# Fitting a nanobody to a strand-and-loop surface of a Rieske domain

An exposed β-strand poses a two-part chemical problem: its backbone needs precisely aligned hydrogen-bond partners, while its side chains need compatible neighbours. This site, on a Rieske domain-containing protein from Thermodesulfobacteriales, combines strands and loops with both nonpolar and charged residues. The binder is a 124-residue nanobody. All structures and binding outcomes here come from computed complexes and their scores, not from measurements.

Target: MKKNSRRDFLAVGAKLFLGGLAATGFYMAFHTFPRPPKKIFIKKEEIKNKDFYVAEDFFLVKKHKSWLALSRRCPHLGCRVNFDPRQGIFICPCHQSRFTKTGRYIAGPAKKDLDVLTIMPKEGGFIVELPG

Starting nanobody: QVQLQESGGGLVQAGGSLRLSCAASGRTSSIYIMGWFRQAPGKEREFVAAIKLSRGSTYDADSVKGRFAISRDNAKNTVYLQMNSLKPEDTAVYYCAAVDPRNRNFLNQDELYWGQGTQVTVSS

Folding the sequences together gives this model.
């Protein structure tokens, strides 16, 4: 074979190797840096006279004197969990994991409870903290 | 089985500073968030500031934002409240509070661990 073809093959291999190292380094840096949490403010007025509130990424469930914030992220594969009012339970539409109204695992491939989110006091309402 | 001990209260003139400390003992692995509430005479206990022990994220009430800073020393199981630019309306008993990882709700005061309180008095 011609020397130019052998040199071109080695140059391509070196570029693919360097590209692979750069992609690996970027992937590791991207996954090692924690994202900052999101803080969602809930006004008192938005939940007045309610015992249940549905947000984009979480539920608020009234417990006796206070609120419980539950992630809508299914522990199985991260699908958005919905509330079924007829059964009074949460159901993941992807693989039908089921959770009680307080987020406790009942059945399905998730095999663990919905994540409980942090609630902090704030003037006029409270903050729900979501992972970033 | 968690005990919280506040210290650092006292009398200070308006514009002055104080640093409160709260040391946790007992089953400290059961603590997720530590923070401070305060109660002035005739008023309800109100939130002041809190810190998540794992990542050090902080929260503070609007009334103290920019003047008070909460910090932690996990090696000592202690949190601090640095209070600057004190005003007469900051006069209160300051209570340390903590919540365990299963609760994560600092809003419901009935489910928090409490210290005995330390008096802060700001004179005009």
């Amino acid at each position: 074979m011609k020397k130019n073809s052998r040199r071109d093959f080695l140059a391509v291999g070196a570029k693919l190797f360097l590209g692979g190292l750069a992609a690996t380094g970027f992937y590791m840096a991207f996954h090692t840096f924690p994202r900052p949490p999101k803080k969602i403010f809930i006004k008192k007025e938005e939940i007045k006279n309610k015992d249940f509130y549905v947000a984009e990424d979480f539920f608020l469930v009234k417990k006796h004197k206070s609120w419980l914030a539950l992630s809508r992220r299914c522990p199985h594969l991260g699908c958005r969990v919905n509330f079924d009012p007829r059964q009074g339970i949460f159901i993941c539409p992807c693989h039908q994991s089921r959770f009680t109204k307080t987020g406790r695992y009942i059945a399905g491939p998730a095999k663990k409870d919905l994540d409980v989110l942090t609630i902090m006091p704030k003037e006029g309402g409270f903050i729900v903290e979501l992972p970033g | 089985q968690v005990q919280l001990q506040e210290s650092g209260g006292g009398l200070v003139q308006a514009g002055g500073s104080l640093r409160l400390s709260c040391a946790a003992s007992g089953r400290t692995s059961s603590i997720y968030i530590m923070g401070w509430f305060r109660q002035a005479p005739g008023k309800e206990r109100e939130f002041v500031a809190a810190i998540k022990l794992s990542r050090g994220s902080t929260y503070d009430a609007d009334s103290v934002k920019g003047r008070f800073a909460i910090s932690r020393d996990n090696a000592k199981n202690t949190v601090y409240l640095q209070m600057n630019s004190l005003k007469p309306e900051d006069t209160a008993v300051y209570y340390c509070a903590a919540v365990d990882p299963r609760n994560r709700n600092f809003l419901n005061q009935d489910e928090l661990y409490w210290g005995q309180g330390t008096q802060v008095t700001v004179s005009s």

Numbering runs sequentially along each chain, with no antibody scheme. Every edit is in the nanobody, and each variant is built on and compared with the best design so far.

## p.Arg55Lys/p.Tyr59Trp/p.Phe106Leu

This variant scores about level with the start, which stays. In CDR2, Trp59 keeps tyrosine's packing on target Lys39 and Met120, but only rests against Glu129 instead of hydrogen-bonding to it. Position 55 loses a marginal contact. In CDR3, Leu106 preserves both the backbone pairing with target Ile119 and the packing on Met120 and Pro121, suggesting that a ring is optional there.

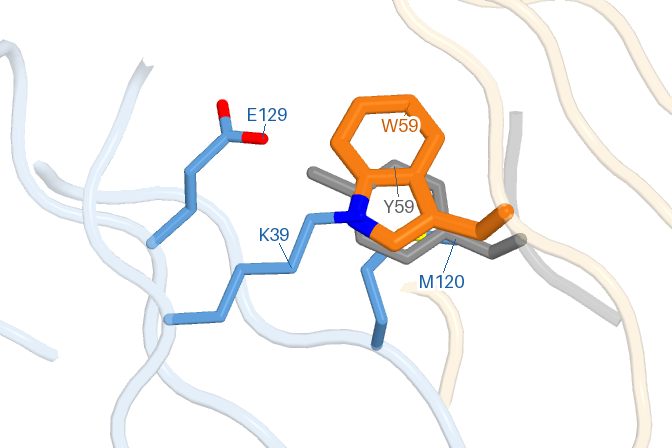
p.Tyr59Trp beside target Lys39, Met120 and Glu129, with the old side chain gray, the new one orange and target residues blue. Throughout, dashed lines are the polar contacts of just the one model drawn; some don't hold up in repeat predictions, and the text doesn't count them.

## p.Ala50Gly/p.Tyr59His

The score hardly moves, so neither edit is kept. His59, another polar ring, reproduces tyrosine's packing and its hydrogen bond to target Glu129. CDR2 position 50 only grazes target Met120, with or without its methyl group.

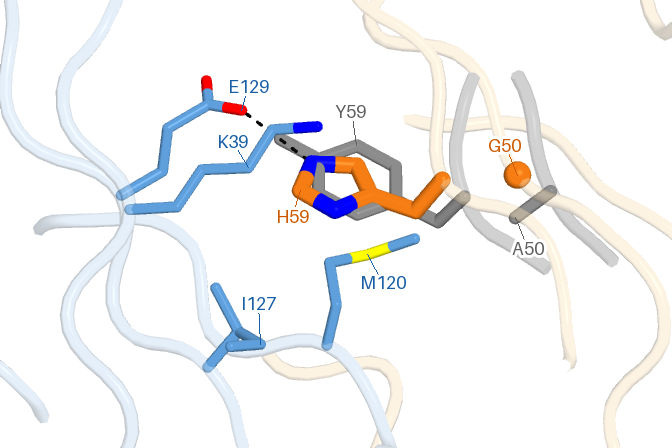
p.Ala50Gly/p.Tyr59His near target Lys39, Met120 and Glu129.

## p.Tyr32His/p.Ile33Ala/p.Asn108Asp

By the score this variant is far superior, and it becomes the best design so far. In CDR1, His32 hydrogen-bonds to target Thr118, which tyrosine merely brushed, while the smaller Ala33 withdraws from it. CDR3 Asp108 packs on target Ser66 as asparagine did, and its charge may suit nearby Lys65. Nanobody Ser57 also gains a hydrogen bond to target Glu129. No edit can be credited alone.

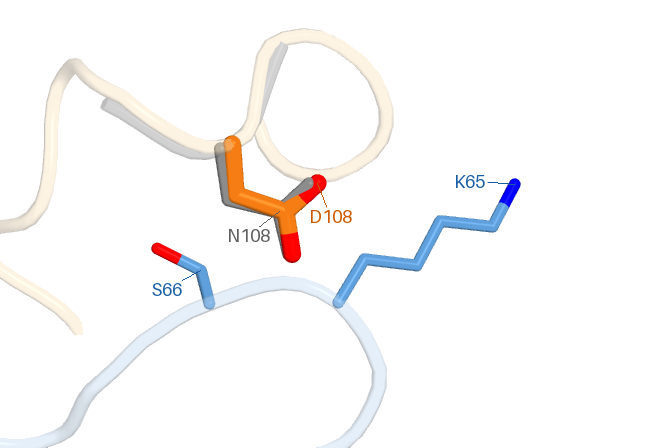
p.Asn108Asp beside target Lys65 and Ser66.

## p.Ser57Asp/p.Arg102Pro

This pair is inferior by the score and is dropped. CDR2 Asp57 packs on target Pro37, but replaces a hydrogen bond to Glu129 with a negative charge close to that carboxylate, a plausible source of repulsion. In CDR3, Pro102 settles on target Val116, while nanobody Arg104 loses its contacts with Val116 and Leu117.

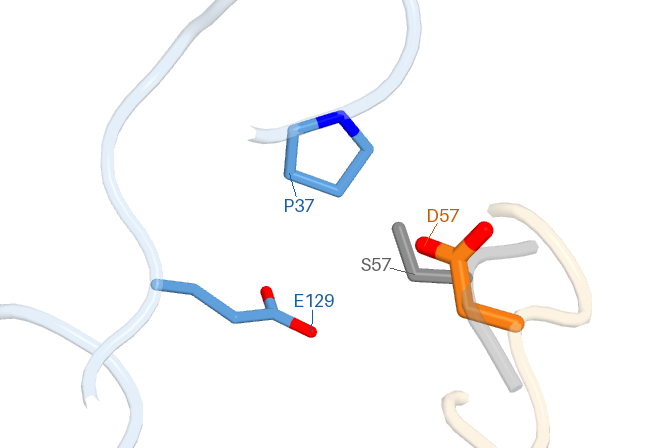
p.Ser57Asp near target Pro37 and Glu129.

## p.Ala33Ser/p.Ser57Pro/p.Asn105Ile

The result is far inferior by the score and is discarded. No reliable complex is predicted, so the new contacts are unknown. CDR3 Asn105 had hydrogen-bonded to target Ser66 and the Trp67 backbone, which isoleucine's side chain cannot do. Proline also removes the hydroxyl that reached target Glu129, and Ser33 adds polarity near Met120. Any of these may contribute.

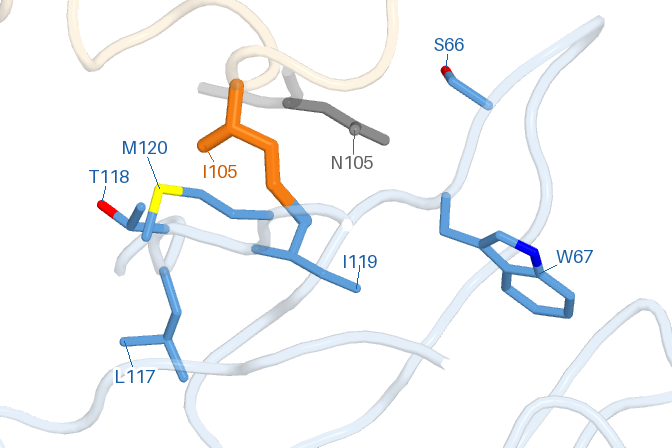
p.Asn105Ile among target Ser66, Trp67 and Ile119.

## p.Tyr59Arg/p.Arg104Tyr/p.Leu107Met

The score rates this variant far inferior, and it is set aside with its placement uncertain. Three contacting residues change together: Tyr59 lay on target Lys39, Met120 and Ile127, CDR3 Arg104 along Val116 and Leu117, and CDR3 Leu107 on Pro121 and Phe126. Arg59 might complement target Glu129, but could also repel Lys39.

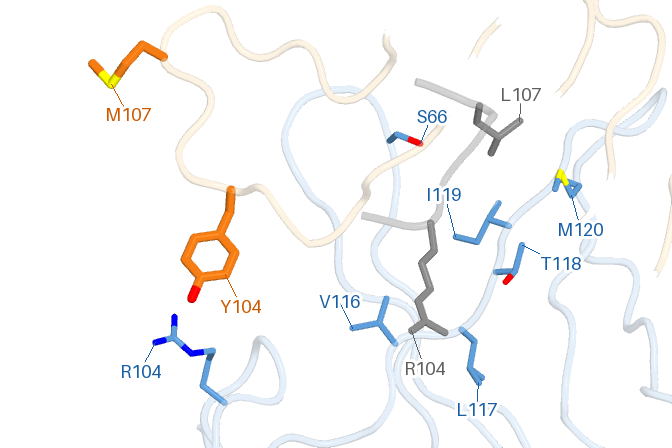
p.Arg104Tyr/p.Leu107Met laid onto the earlier design's pose, near target Val116, Leu117 and Ile119.

## p.Lys52Ile/p.Ser57Arg

These edits roughly tie with the best design so far, which stands. CDR2 Ile52 still packs on target Thr118 but forfeits lysine's salt bridge to Glu129. Arg57 lies against target Pro37 and gives up serine's bond to that same glutamate. Both polar links therefore look dispensable, unless the new packing compensates.

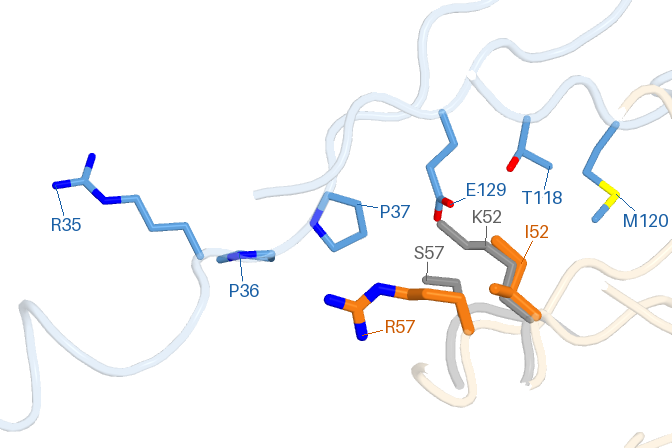
p.Lys52Ile/p.Ser57Arg around target Pro37, Thr118 and Glu129.

## p.Phe106Leu/p.Asp110Tyr

Far inferior by the score, this pair yields no dependable pose and is dropped. CDR3 Asp110 had formed a salt bridge with target Lys65, which a bulky, neutral tyrosine cannot replace. Since Leu106 was tolerated earlier, suspicion falls on Tyr110, although that test had a different background.

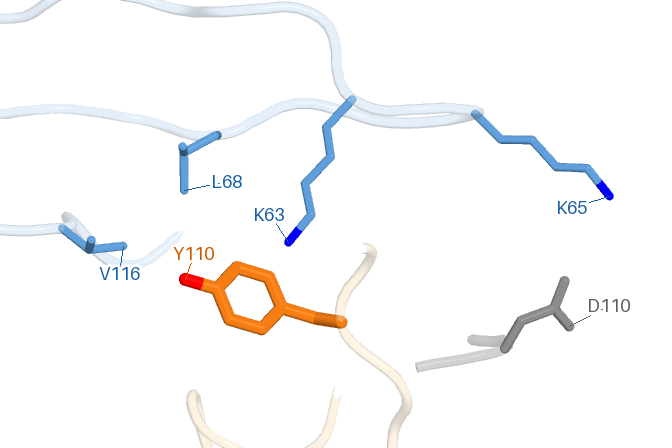
p.Asp110Tyr laid onto the earlier design's pose, near target Lys63 and Lys65.

## p.Ala33Ser/p.Ala50Val/p.Ser57Pro

This combination comes out far inferior by the score and is not kept. Val50 packs on target Met120 as alanine did, Ser33 makes no lasting contact, and Pro57 trades the Glu129 bond for packing on Pro37. Nanobody His32 loses its bond to target Thr118, and Thr58 its backbone bond to target Lys39. Proline may distort CDR2, but both variants carrying it also carry Ser33.

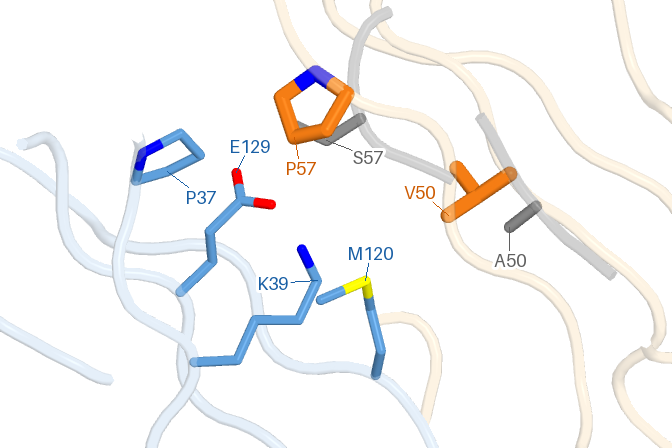
p.Ala50Val/p.Ser57Pro near target Pro37, Met120 and Glu129.

## p.Arg55Gly/p.Leu107Gln

The score ranks this variant superior, making it the best design so far. Gln107 retains leucine's packing on target Pro121 and Phe126, and its amide adds a hydrogen bond to the Gly125 backbone. Gly55 sheds a side chain that only skimmed target Pro34 and Arg35. Nanobody Asp108 takes over from Asn105 in bonding to target Ser66. The added backbone bond may help, but the two edits are not separated.

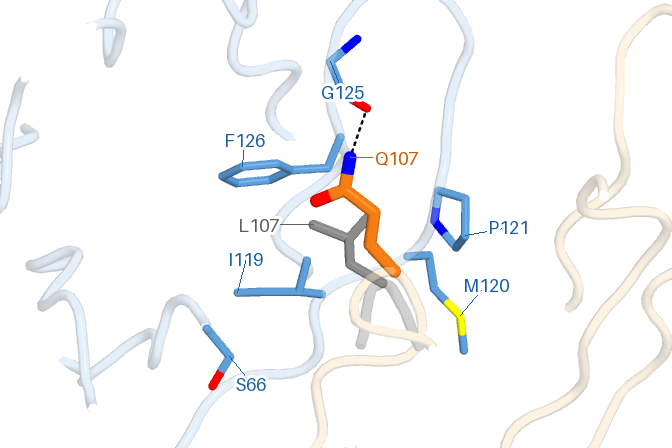
p.Leu107Gln beside target Pro121, Gly125 and Phe126.

## p.Ser57Thr/p.Pro101Glu

Little changes by the score, and the edits are left behind. Thr57 packs on target Pro37 instead of bonding to Glu129, again suggesting that this bond is optional. In CDR3, Pro101 hardly reached target Val116, and Glu101 finds no regular partner.

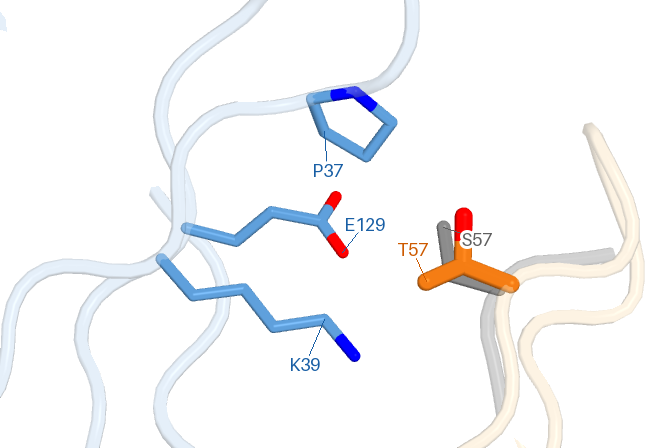
p.Ser57Thr near target Pro37 and Glu129.

## p.Arg102Lys/p.Arg104Ala

This variant scores much the same and is not adopted. Lys102 stays at the fringe of target Leu68 and Val116. Ala104 loses arginine's packing on target Val116 and Leu117 and its bond to the Val116 backbone, yet keeps the backbone pairing with Ile119. The main chain seems to supply what matters most here.

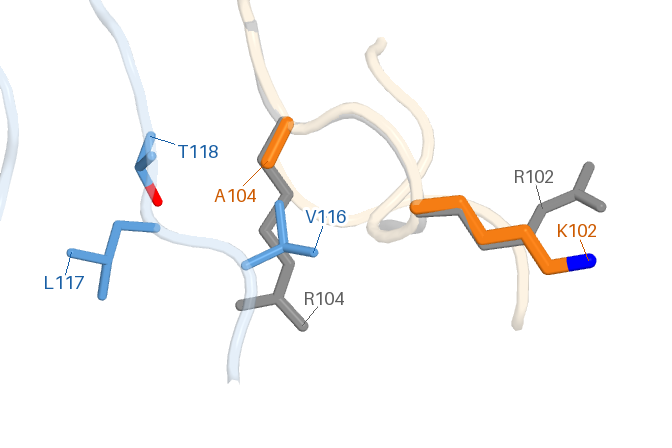
p.Arg102Lys/p.Arg104Ala beside target Val116, Leu117 and Thr118.

## p.Arg104His/p.Glu111Tyr

These edits prove far inferior by the score and are discarded, with no credible pose to inspect. CDR3 Glu111 had no stable target contact, whereas Arg104 paired with target Ile119. Because alanine is tolerated at 104, losing arginine is an unlikely explanation. A ring may fit poorly there, as the Tyr104 variant also hints, but Tyr111 could be responsible.

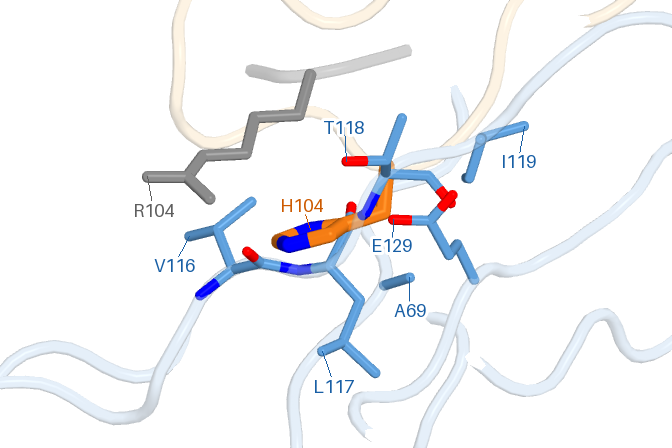
p.Arg104His laid onto the earlier design's pose, near target Val116, Leu117 and Ile119.

## p.Asn103Ser/p.Gln107Tyr

This pair is superior by the score and takes over as the best design so far. Tyr107 gives up glutamine's hydrogen bond but packs across target Pro121, Gly125 and Phe126, a patch that plausibly suits a broad ring. CDR3 position 103 remains peripheral. Nanobody Asp108 shifts its bond to the target Trp67 backbone and Glu111 now bonds to target Ser66, while bonds to the Lys39 and Val116 region are lost. The gain belongs to both edits jointly.

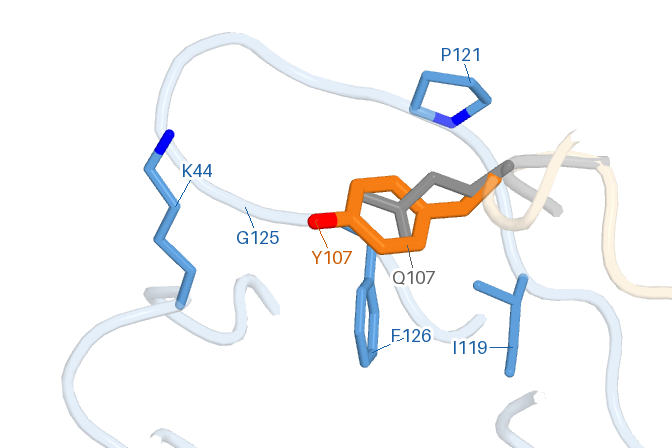
p.Gln107Tyr beside target Pro121, Gly125 and Phe126.

## p.Ala33Pro/p.Arg104Lys

By the score this variant is inferior, so it is dropped. Pro33 packs more fully on target Met120, and Lys104 keeps arginine's contacts while adding target Thr118. However, nanobody His32 loses its hydrogen bond to Thr118. The neighbouring proline may constrain CDR1 enough to outweigh the extra packing.

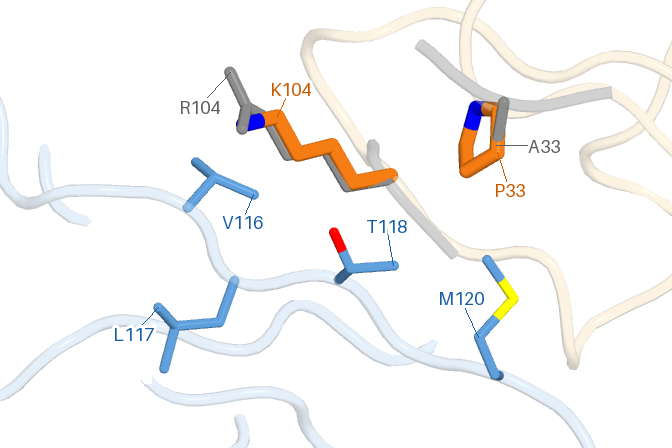
p.Ala33Pro/p.Arg104Lys near target Val116, Thr118 and Met120.

## p.Tyr107Phe/p.Asp108Gly

The score places this variant far below the best design so far, and it is rejected without a trustworthy pose. Phe107 removes only a hydroxyl from the ring that covered target Pro121 and Phe126. Gly108 removes the side chain that sat by target Ser66 and Trp67, and probably loosens CDR3. That makes glycine the likelier cause, though it is not tested alone.

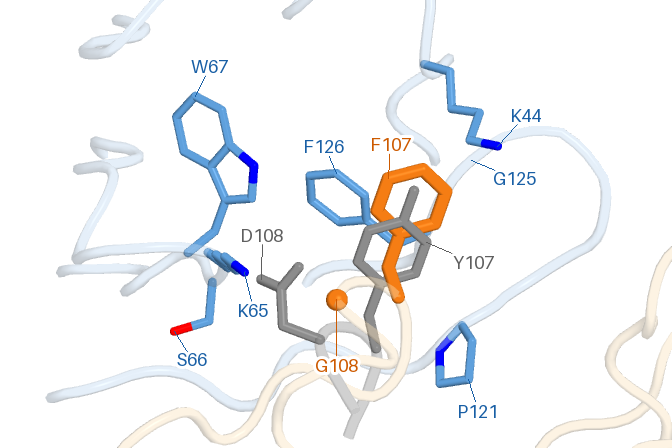
p.Tyr107Phe/p.Asp108Gly near target Ser66, Trp67, Pro121 and Phe126.

## What this target wants from a binder

The best design overall carries p.Tyr32His/p.Ile33Ala/p.Arg55Gly/p.Asn103Ser/p.Leu107Tyr/p.Asn108Asp. It is far superior to the start by the score, with a confidently predicted interface.

Final nanobody: QVQLQESGGGLVQAGGSLRLSCAASGRTSSIHAMGWFRQAPGKEREFVAAIKLSGGSTYDADSVKGRFAISRDNAKNTVYLQMNSLKPEDTAVYYCAAVDPRSRNFYDQDELYWGQGTQVTVSS

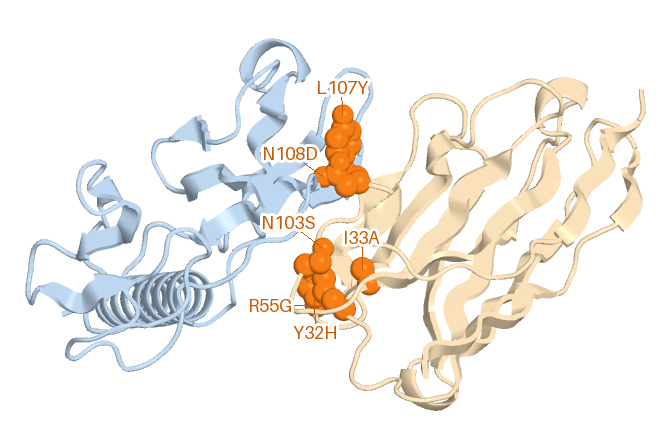
The final complex, with the target pale blue, the nanobody pale orange and side chains that differ from the start as orange spheres.

The predictions favor a CDR3 whose backbone pairs with target Ile119 through positions 104 and 106. Around that pairing, they favor a hydrophobic side chain at 106 against target Met120 and Pro121, and tyrosine at 107 over Pro121, Gly125 and Phe126. Polar Asn105, Asp108 and Glu111 serve target Ser66 and the Trp67 backbone.

Outside CDR3, the models favor His32 bonding to target Thr118, alanine at 33, and a ring at 59 on target Lys39 and Met120. Nanobody Lys52 and Ser57 complement target Glu129, though their bonds appear replaceable.

The changes to avoid are all inferred from combined edits: an acid at 57, proline at 33 or 57, serine at 33, rings at 104, and loss of the polar side chains at 105, 108 or 110.